# Reshaping a nanobody against flagellar protein FliT

The starting design is a nanobody whose three binding loops, CDR1 to CDR3, sit against helices of flagellar protein FliT from Endozoicomonas. All structures and binding outcomes here are computed, not measured.

Target sequence: MKNPDIVKEKLQEAIHNLSTATRNKDWTTLEALDSEARQAIEDALENGSSPSEEVKRLLGDLQMLYQEMISACQLERDHIQEQLMASKRRQAAIDSYQQSDKSRG

Starting nanobody: QVQLVESGGGLVQAGGSLRLSCAASRSIGEPLKMGWYRQAPGKQRELVADISLLGSTNYADSVKGRFTIARDNAKNTAYLQMNSLKPEDTAVYYCNAYQIGSGDPDLWGQGTQVTVSS

Numbering runs sequentially along each chain, without an antibody scheme. In the binder's CDR1, Glu30 forms a salt bridge with target Arg23, and Leu32 rests on target Met64, Leu65 and Glu68. CDR2 sets Leu53 and Leu54 against target Thr22, while CDR3 gathers Tyr98, Ile100 and Gly101 around target Asp61. Each variant changes the best binder so far, called the reference, and is compared with it.

## 1. Y98F/G101M

Q: Tyr98 touches target Met64 and hydrogen-bonds to target Asp61, which also bonds to the backbone of binder Gly101. What does Y98F/G101M do?

A: The modelled interaction gets much weaker, with no reliable placement of the binder. Phenylalanine lacks the bonding hydroxyl, and methionine may crowd a close backbone approach, but their effects are not separated.

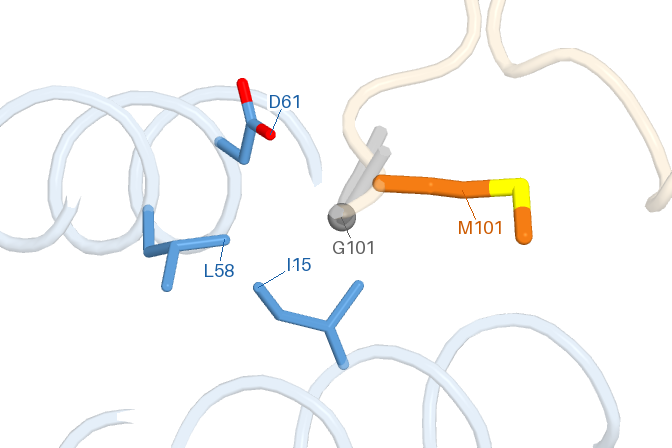
G101M laid onto the earlier pose near target Ile15, Leu58 and Asp61, with the old residue gray, the new one orange and the target blue. In every panel, a dashed line is a polar contact in that particular model; a bond that most other predictions lack is treated as absent in the text.

## 2. L54F/Q99L

Q: Leu54 touches target Thr22, Glu68 and Ala72, with a backbone hydrogen bond to that glutamate, while Gln99 has no steady partner. How does L54F/Q99L fare?

A: It is computed to be favorable and becomes the reference. Phe54 keeps those neighbors, without the hydrogen bond, and adds target Ser19, Arg23, Leu65 and Met69. Leu99 only grazes target Asp61. Target Glu68 gains a salt bridge to binder Lys33 and trades its hydrogen bond to binder Ser52 for packing, while binder Asn73 leaves target Arg23. The broad ring probably fills the space between the helices better.

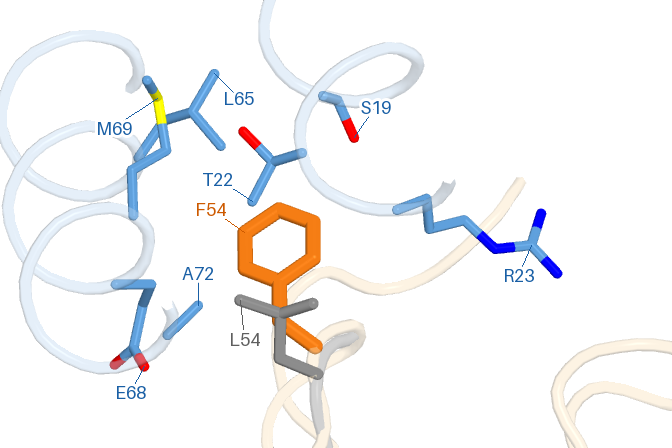
L54F among target Ser19, Thr22, Arg23, Leu65, Glu68, Met69 and Ala72.

## 3. L32T/S56Q

Q: Leu32 lies against target Met64, Leu65 and Glu68, and Ser56 brushes target Glu68, Ser71, Ala72 and Leu75. What follows from L32T/S56Q?

A: This variant is far less likely to bind, by the model, and has no dependable pose. Short, polar threonine may cover the hydrophobic patch poorly, though Gln56 could contribute.

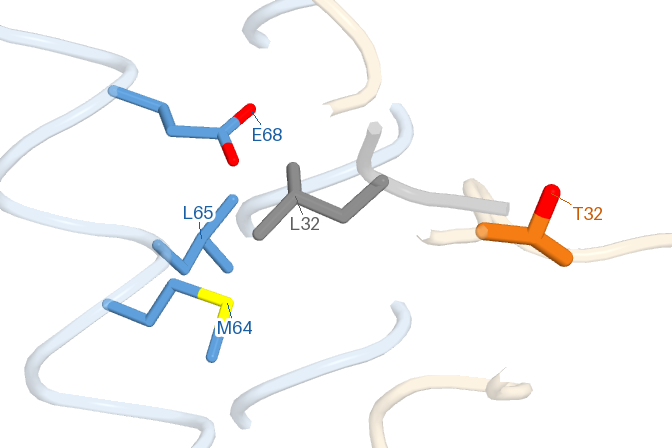
L32T beside target Met64, Leu65 and Glu68.

## 4. G29F/Y98I

Q: Gly29 now has no steady contact, and Tyr98 still meets target Asp61 and Met64. What happens with G29F/Y98I?

A: The modelled interaction gets stronger, and both changes are carried forward. Ile98 stays on target Met64 without the hydrogen bond to Asp61, so that bond appears dispensable. Phe29 finds no lasting partner, and the contacts do not explain the gain.

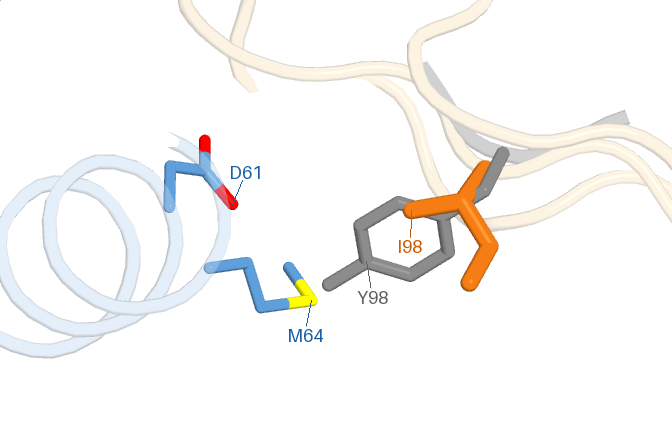
Y98I beside target Asp61 and Met64.

## 5. L32V/G103L

Q: Leu32 covers target Met64, Leu65 and Glu68, while Gly103 just reaches target Arg57. How does L32V/G103L compare?

A: It is computed to be strongly unfavorable, and no clear pose emerges. Valine is hydrophobic but may be too short for the patch. The part played by Leu103 is unresolved.

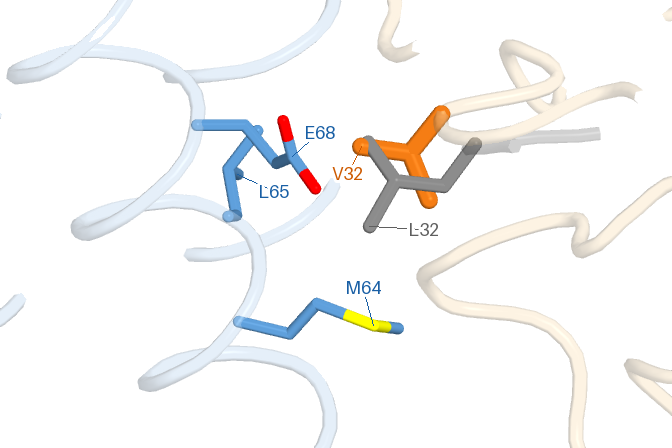
L32V next to target Met64, Leu65 and Glu68.

## 6. I28M/G103L

Q: Ile28 has no regular target contact, and Gly103 skims target Arg57. What comes of I28M/G103L?

A: By the model, binding becomes far less likely, and the binder's position is uncertain. Neither original residue makes a substantial contact, so lost contacts do not account for this.

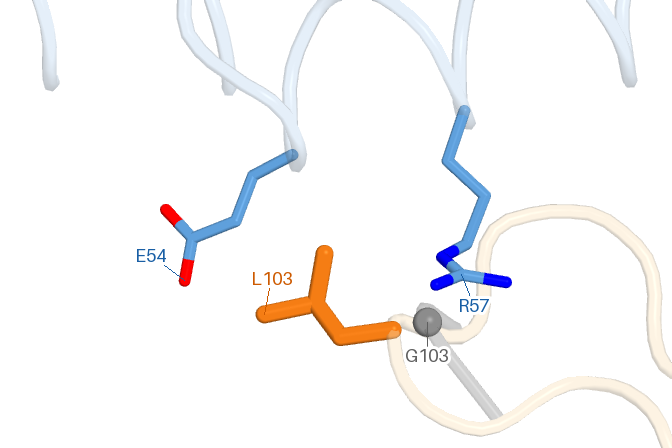
G103L near target Glu54 and Arg57.

## 7. L32V/G55D

Q: Leu32 rests on target Met64, Leu65 and Glu68, whereas Gly55 lacks a steady partner. What does L32V/G55D bring?

A: The modelled interaction weakens sharply, leaving no trustworthy pose. Valine has now fared poorly alongside two different changes, which suggests that leucine's reach matters.

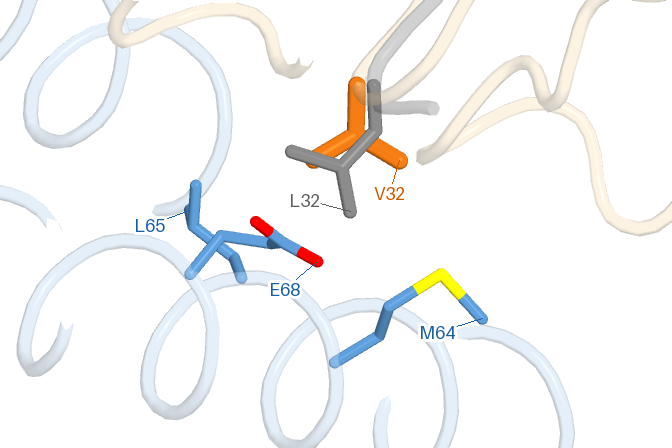
L32V with target Met64, Leu65 and Glu68.

## 8. E30D/P31M

Q: Glu30 leans on target Arg23 in a salt bridge, and Pro31 makes no consistent contact. What is the effect of E30D/P31M?

A: The modelled interaction is about unchanged, and the reference stays. Neither new residue engages the target steadily. Binder Phe29 now meets target Arg23, perhaps offsetting the lost bridge, while binder Ile100 loses touch with target Leu65.

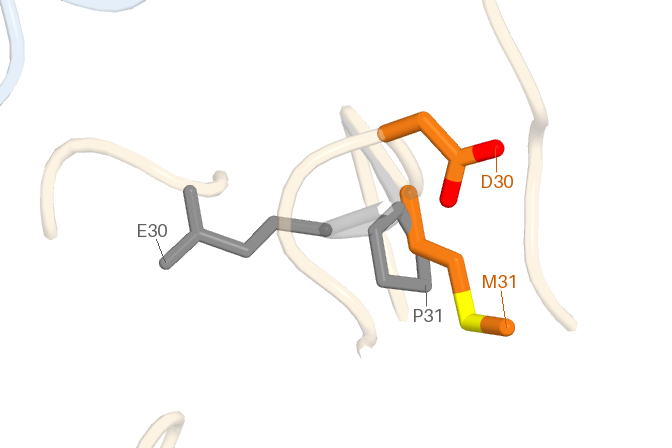
E30D/P31M with the old binder laid onto the new pose and no target residue close enough to draw.

## 9. E30D/G103L

Q: Glu30 pairs with target Arg23, and Gly103 lightly touches target Arg57. Where does E30D/G103L lead?

A: The pair is computed to be very unfavorable, without a credible pose. The shorter aspartate may miss the arginine, but it was tolerated in variant 8, so that alone is an incomplete explanation.

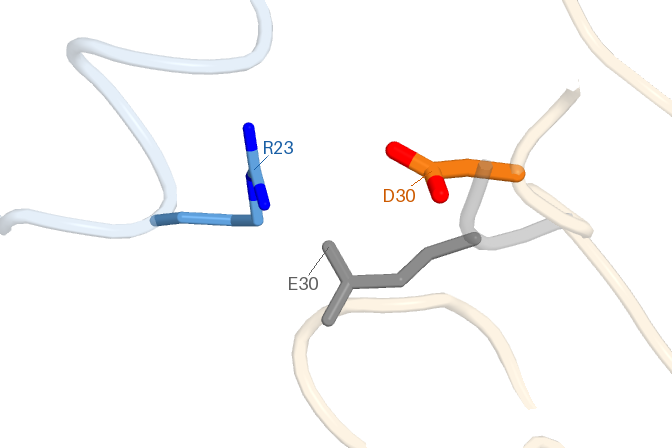
E30D laid onto the earlier pose near target Arg23.

## 10. G101K/P105D

Q: The Gly101 backbone hydrogen-bonds to target Gln12 and Asp61, and Pro105 grazes target Arg57. How does G101K/P105D do?

A: The model makes binding much less likely and cannot place the binder reliably. Lysine may not fit where glycine approaches so closely, and removing proline could also loosen the loop.

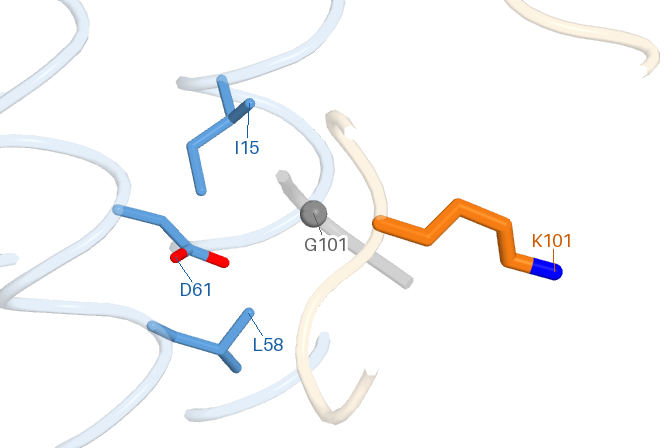
G101K laid onto the earlier pose near target Ile15, Leu58 and Asp61.

## 11. G101L/S102L

Q: Gly101 bonds to target Gln12 and Asp61, and Ser102 brushes the same glutamine. What about G101L/S102L?

A: A much weaker modelled interaction results, with no settled pose. Hydrophobic and charged replacements at position 101 have both accompanied losses, pointing to size or backbone geometry as a likely constraint.

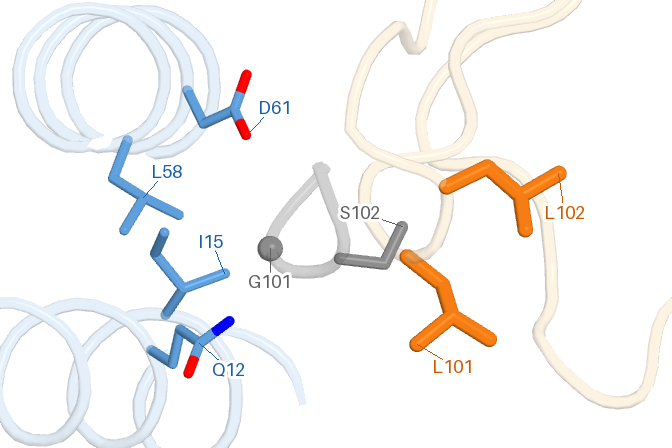
G101L/S102L laid onto the earlier pose near target Gln12, Ile15, Leu58 and Asp61.

## 12. F54L/L99E

Q: Phe54 spans the target surface from Ser19, Thr22 and Arg23 to Leu65, Glu68, Met69 and Ala72. Leu99 skims target Arg57 and Asp61. What does F54L/L99E do?

A: It is computed to be strongly unfavorable. Leu54 retains only target Thr22 and Glu68, and binder Leu32 and Lys33 lose their hold on that glutamate. A restored hydrogen bond from binder Ser52 and new CDR3 contacts with target Arg57 do not compensate. Losing the ring probably matters, although Glu99 also brings a like charge to the edge of target Asp61.

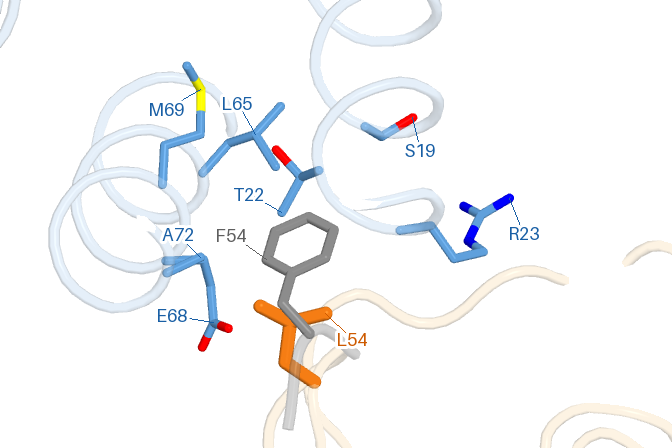
F54L among target Ser19, Thr22, Arg23, Leu65, Glu68, Met69 and Ala72.

## 13. E30Y/S102R

Q: Glu30 holds its salt bridge with target Arg23, and Ser102 just meets target Gln12. How does E30Y/S102R turn out?

A: The modelled interaction gets far weaker, and the pose is unresolved. The bridge was expendable in variant 8, so the bulk of either new residue, or arginine's charge, may matter more.

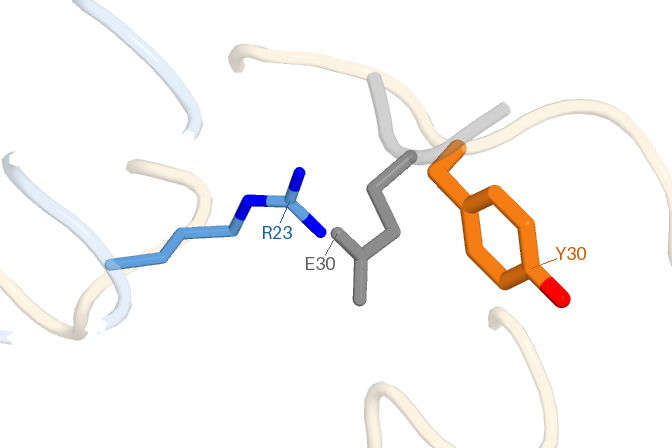
E30Y laid onto the earlier pose beside target Arg23.

## 14. S56L/I98L

Q: Ser56 lightly contacts target Glu68, Ser71 and Ala72, and Ile98 sits on target Met64. What results from S56L/I98L?

A: The variant is less likely to bind, by the model. Leu56 settles against target Ser71, Ala72 and Leu75, and Leu98 keeps target Met64, but binder Ser52 no longer presses on target Glu68. A shift in CDR2 or the altered branching at position 98 may outweigh the added contact.

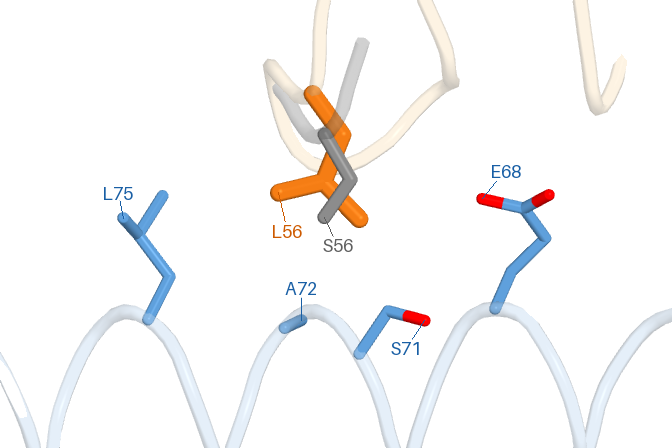
S56L beside target Glu68, Ser71, Ala72 and Leu75.

## 15. G55D/G103L

Q: Gly55 has no lasting contact, and Gly103 grazes target Arg57. How does G55D/G103L fare?

A: It is computed to be favorable and becomes the reference. Leu103 nestles among target Lys8, Glu54, Arg57 and Leu58, plausibly covering the leucine and the carbon stems of the charged residues. Asp55 has no steady partner. Both changes also appeared in much poorer variants, so the benefit seems to depend on the combination, for reasons the contacts do not reveal.

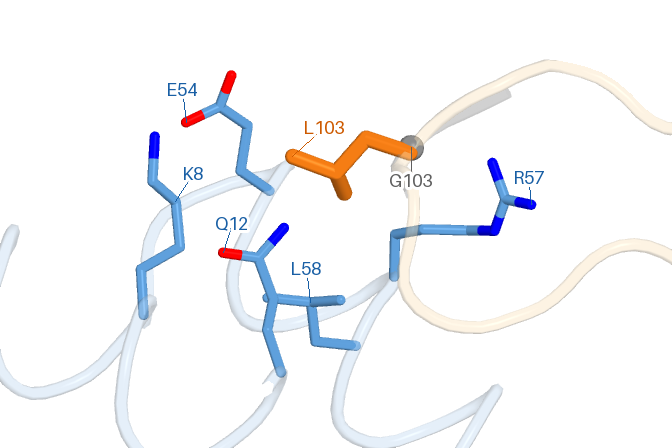
G103L among target Lys8, Gln12, Glu54, Arg57 and Leu58.

## 16. S52Q/G101R

Q: Ser52 lies against target Glu68, and Gly101 bonds through its backbone to target Gln12 and Asp61. What follows from S52Q/G101R?

A: Binding is far less likely, by the model, with no convincing pose. Both changes enlarge small interface residues, so crowding is plausible at either site.

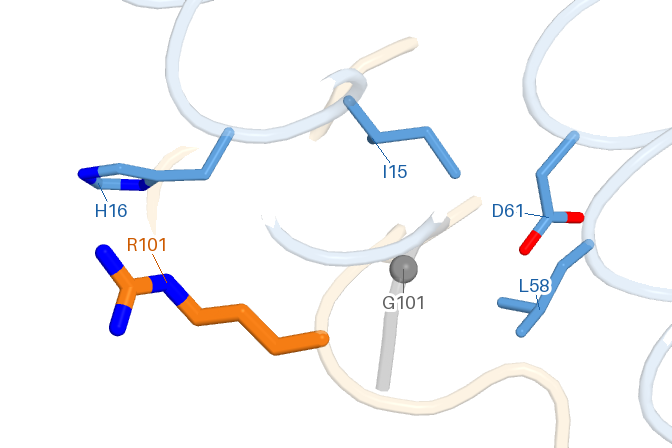
G101R laid onto the earlier pose near target Ile15, His16, Leu58 and Asp61.

## 17. L32R/I100G

Q: Leu32 contacts target Met64, Leu65 and Glu68, and Ile100 contacts target Ile15, Asp61 and Leu65. What happens with L32R/I100G?

A: The modelled interaction weakens greatly, and no dependable arrangement remains. Putting a charge on the hydrophobic patch while removing a neighboring side chain probably disrupts the center of the interface.

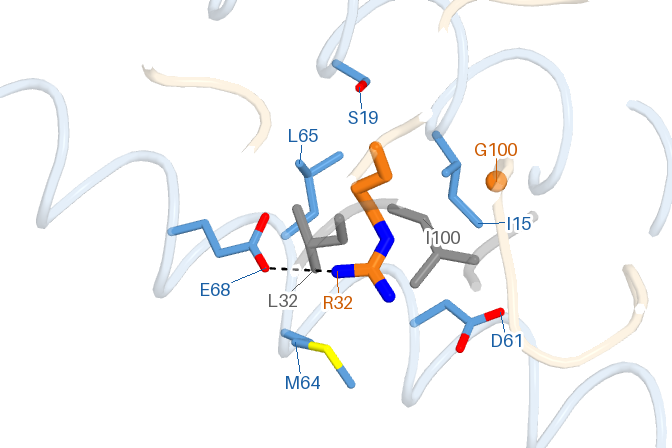
L32R/I100G with target Ile15, Ser19, Asp61, Met64, Leu65 and Glu68.

## 18. F54I/S56G

Q: Phe54 covers the target surface around Thr22 and Met69, and Ser56 brushes target Ser71. What does F54I/S56G yield?

A: The pair is computed to be highly unfavorable, with no reliable pose. Isoleucine probably cannot match the ring's coverage, and glycine may make CDR2 more flexible.

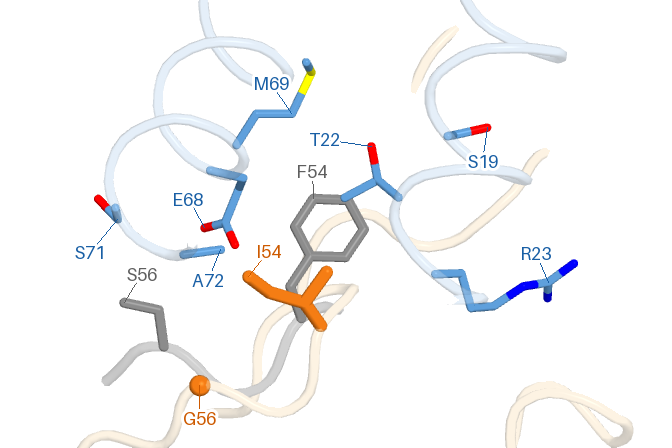
F54I/S56G with target Ser19, Thr22, Arg23, Glu68, Met69, Ser71 and Ala72.

## What FliT asks of a binder

The best design is variant 15, carrying G29F/L54F/G55D/Y98I/Q99L/G103L. By the model, it is far more likely to bind than the start, and its interface is predicted with confidence.

Final nanobody: QVQLVESGGGLVQAGGSLRLSCAASRSIFEPLKMGWYRQAPGKQRELVADISLFDSTNYADSVKGRFTIARDNAKNTAYLQMNSLKPEDTAVYYCNAILIGSLDPDLWGQGTQVTVSS

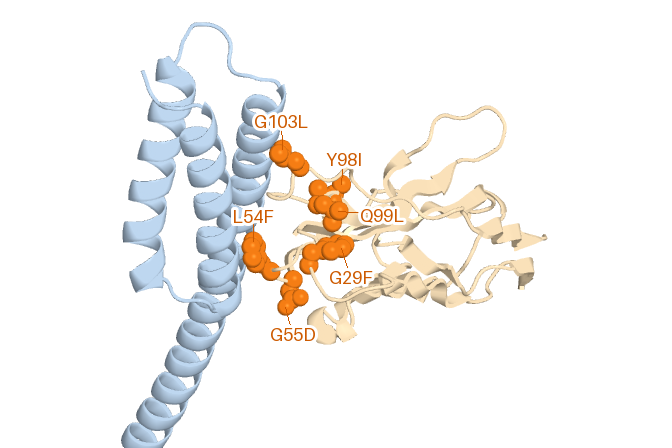
The final complex, with the target pale blue, the binder pale orange and side chains that differ from the start as orange spheres.

The predictions favor hydrophobic side chains shaped to the target's helices: an aromatic Phe54 between target Thr22 and Met69, Leu32 and Ile100 around target Leu65, and Ile98 on target Met64. Leu103 extends the interface to target Leu58, but was favorable only alongside binder Asp55. Since every change was tested in a pair, these individual roles remain inferences.

Around that core, the favored design keeps Gly101, whose backbone bonds to target Gln12 and Asp61. It also matches charges, pairing binder Lys33, Glu30 and Asp106 with target Glu68, Arg23 and Arg57, respectively. The predictions argue against large side chains at binder position 101, shorter or charged ones at 32, and aliphatic replacements for the ring at 54.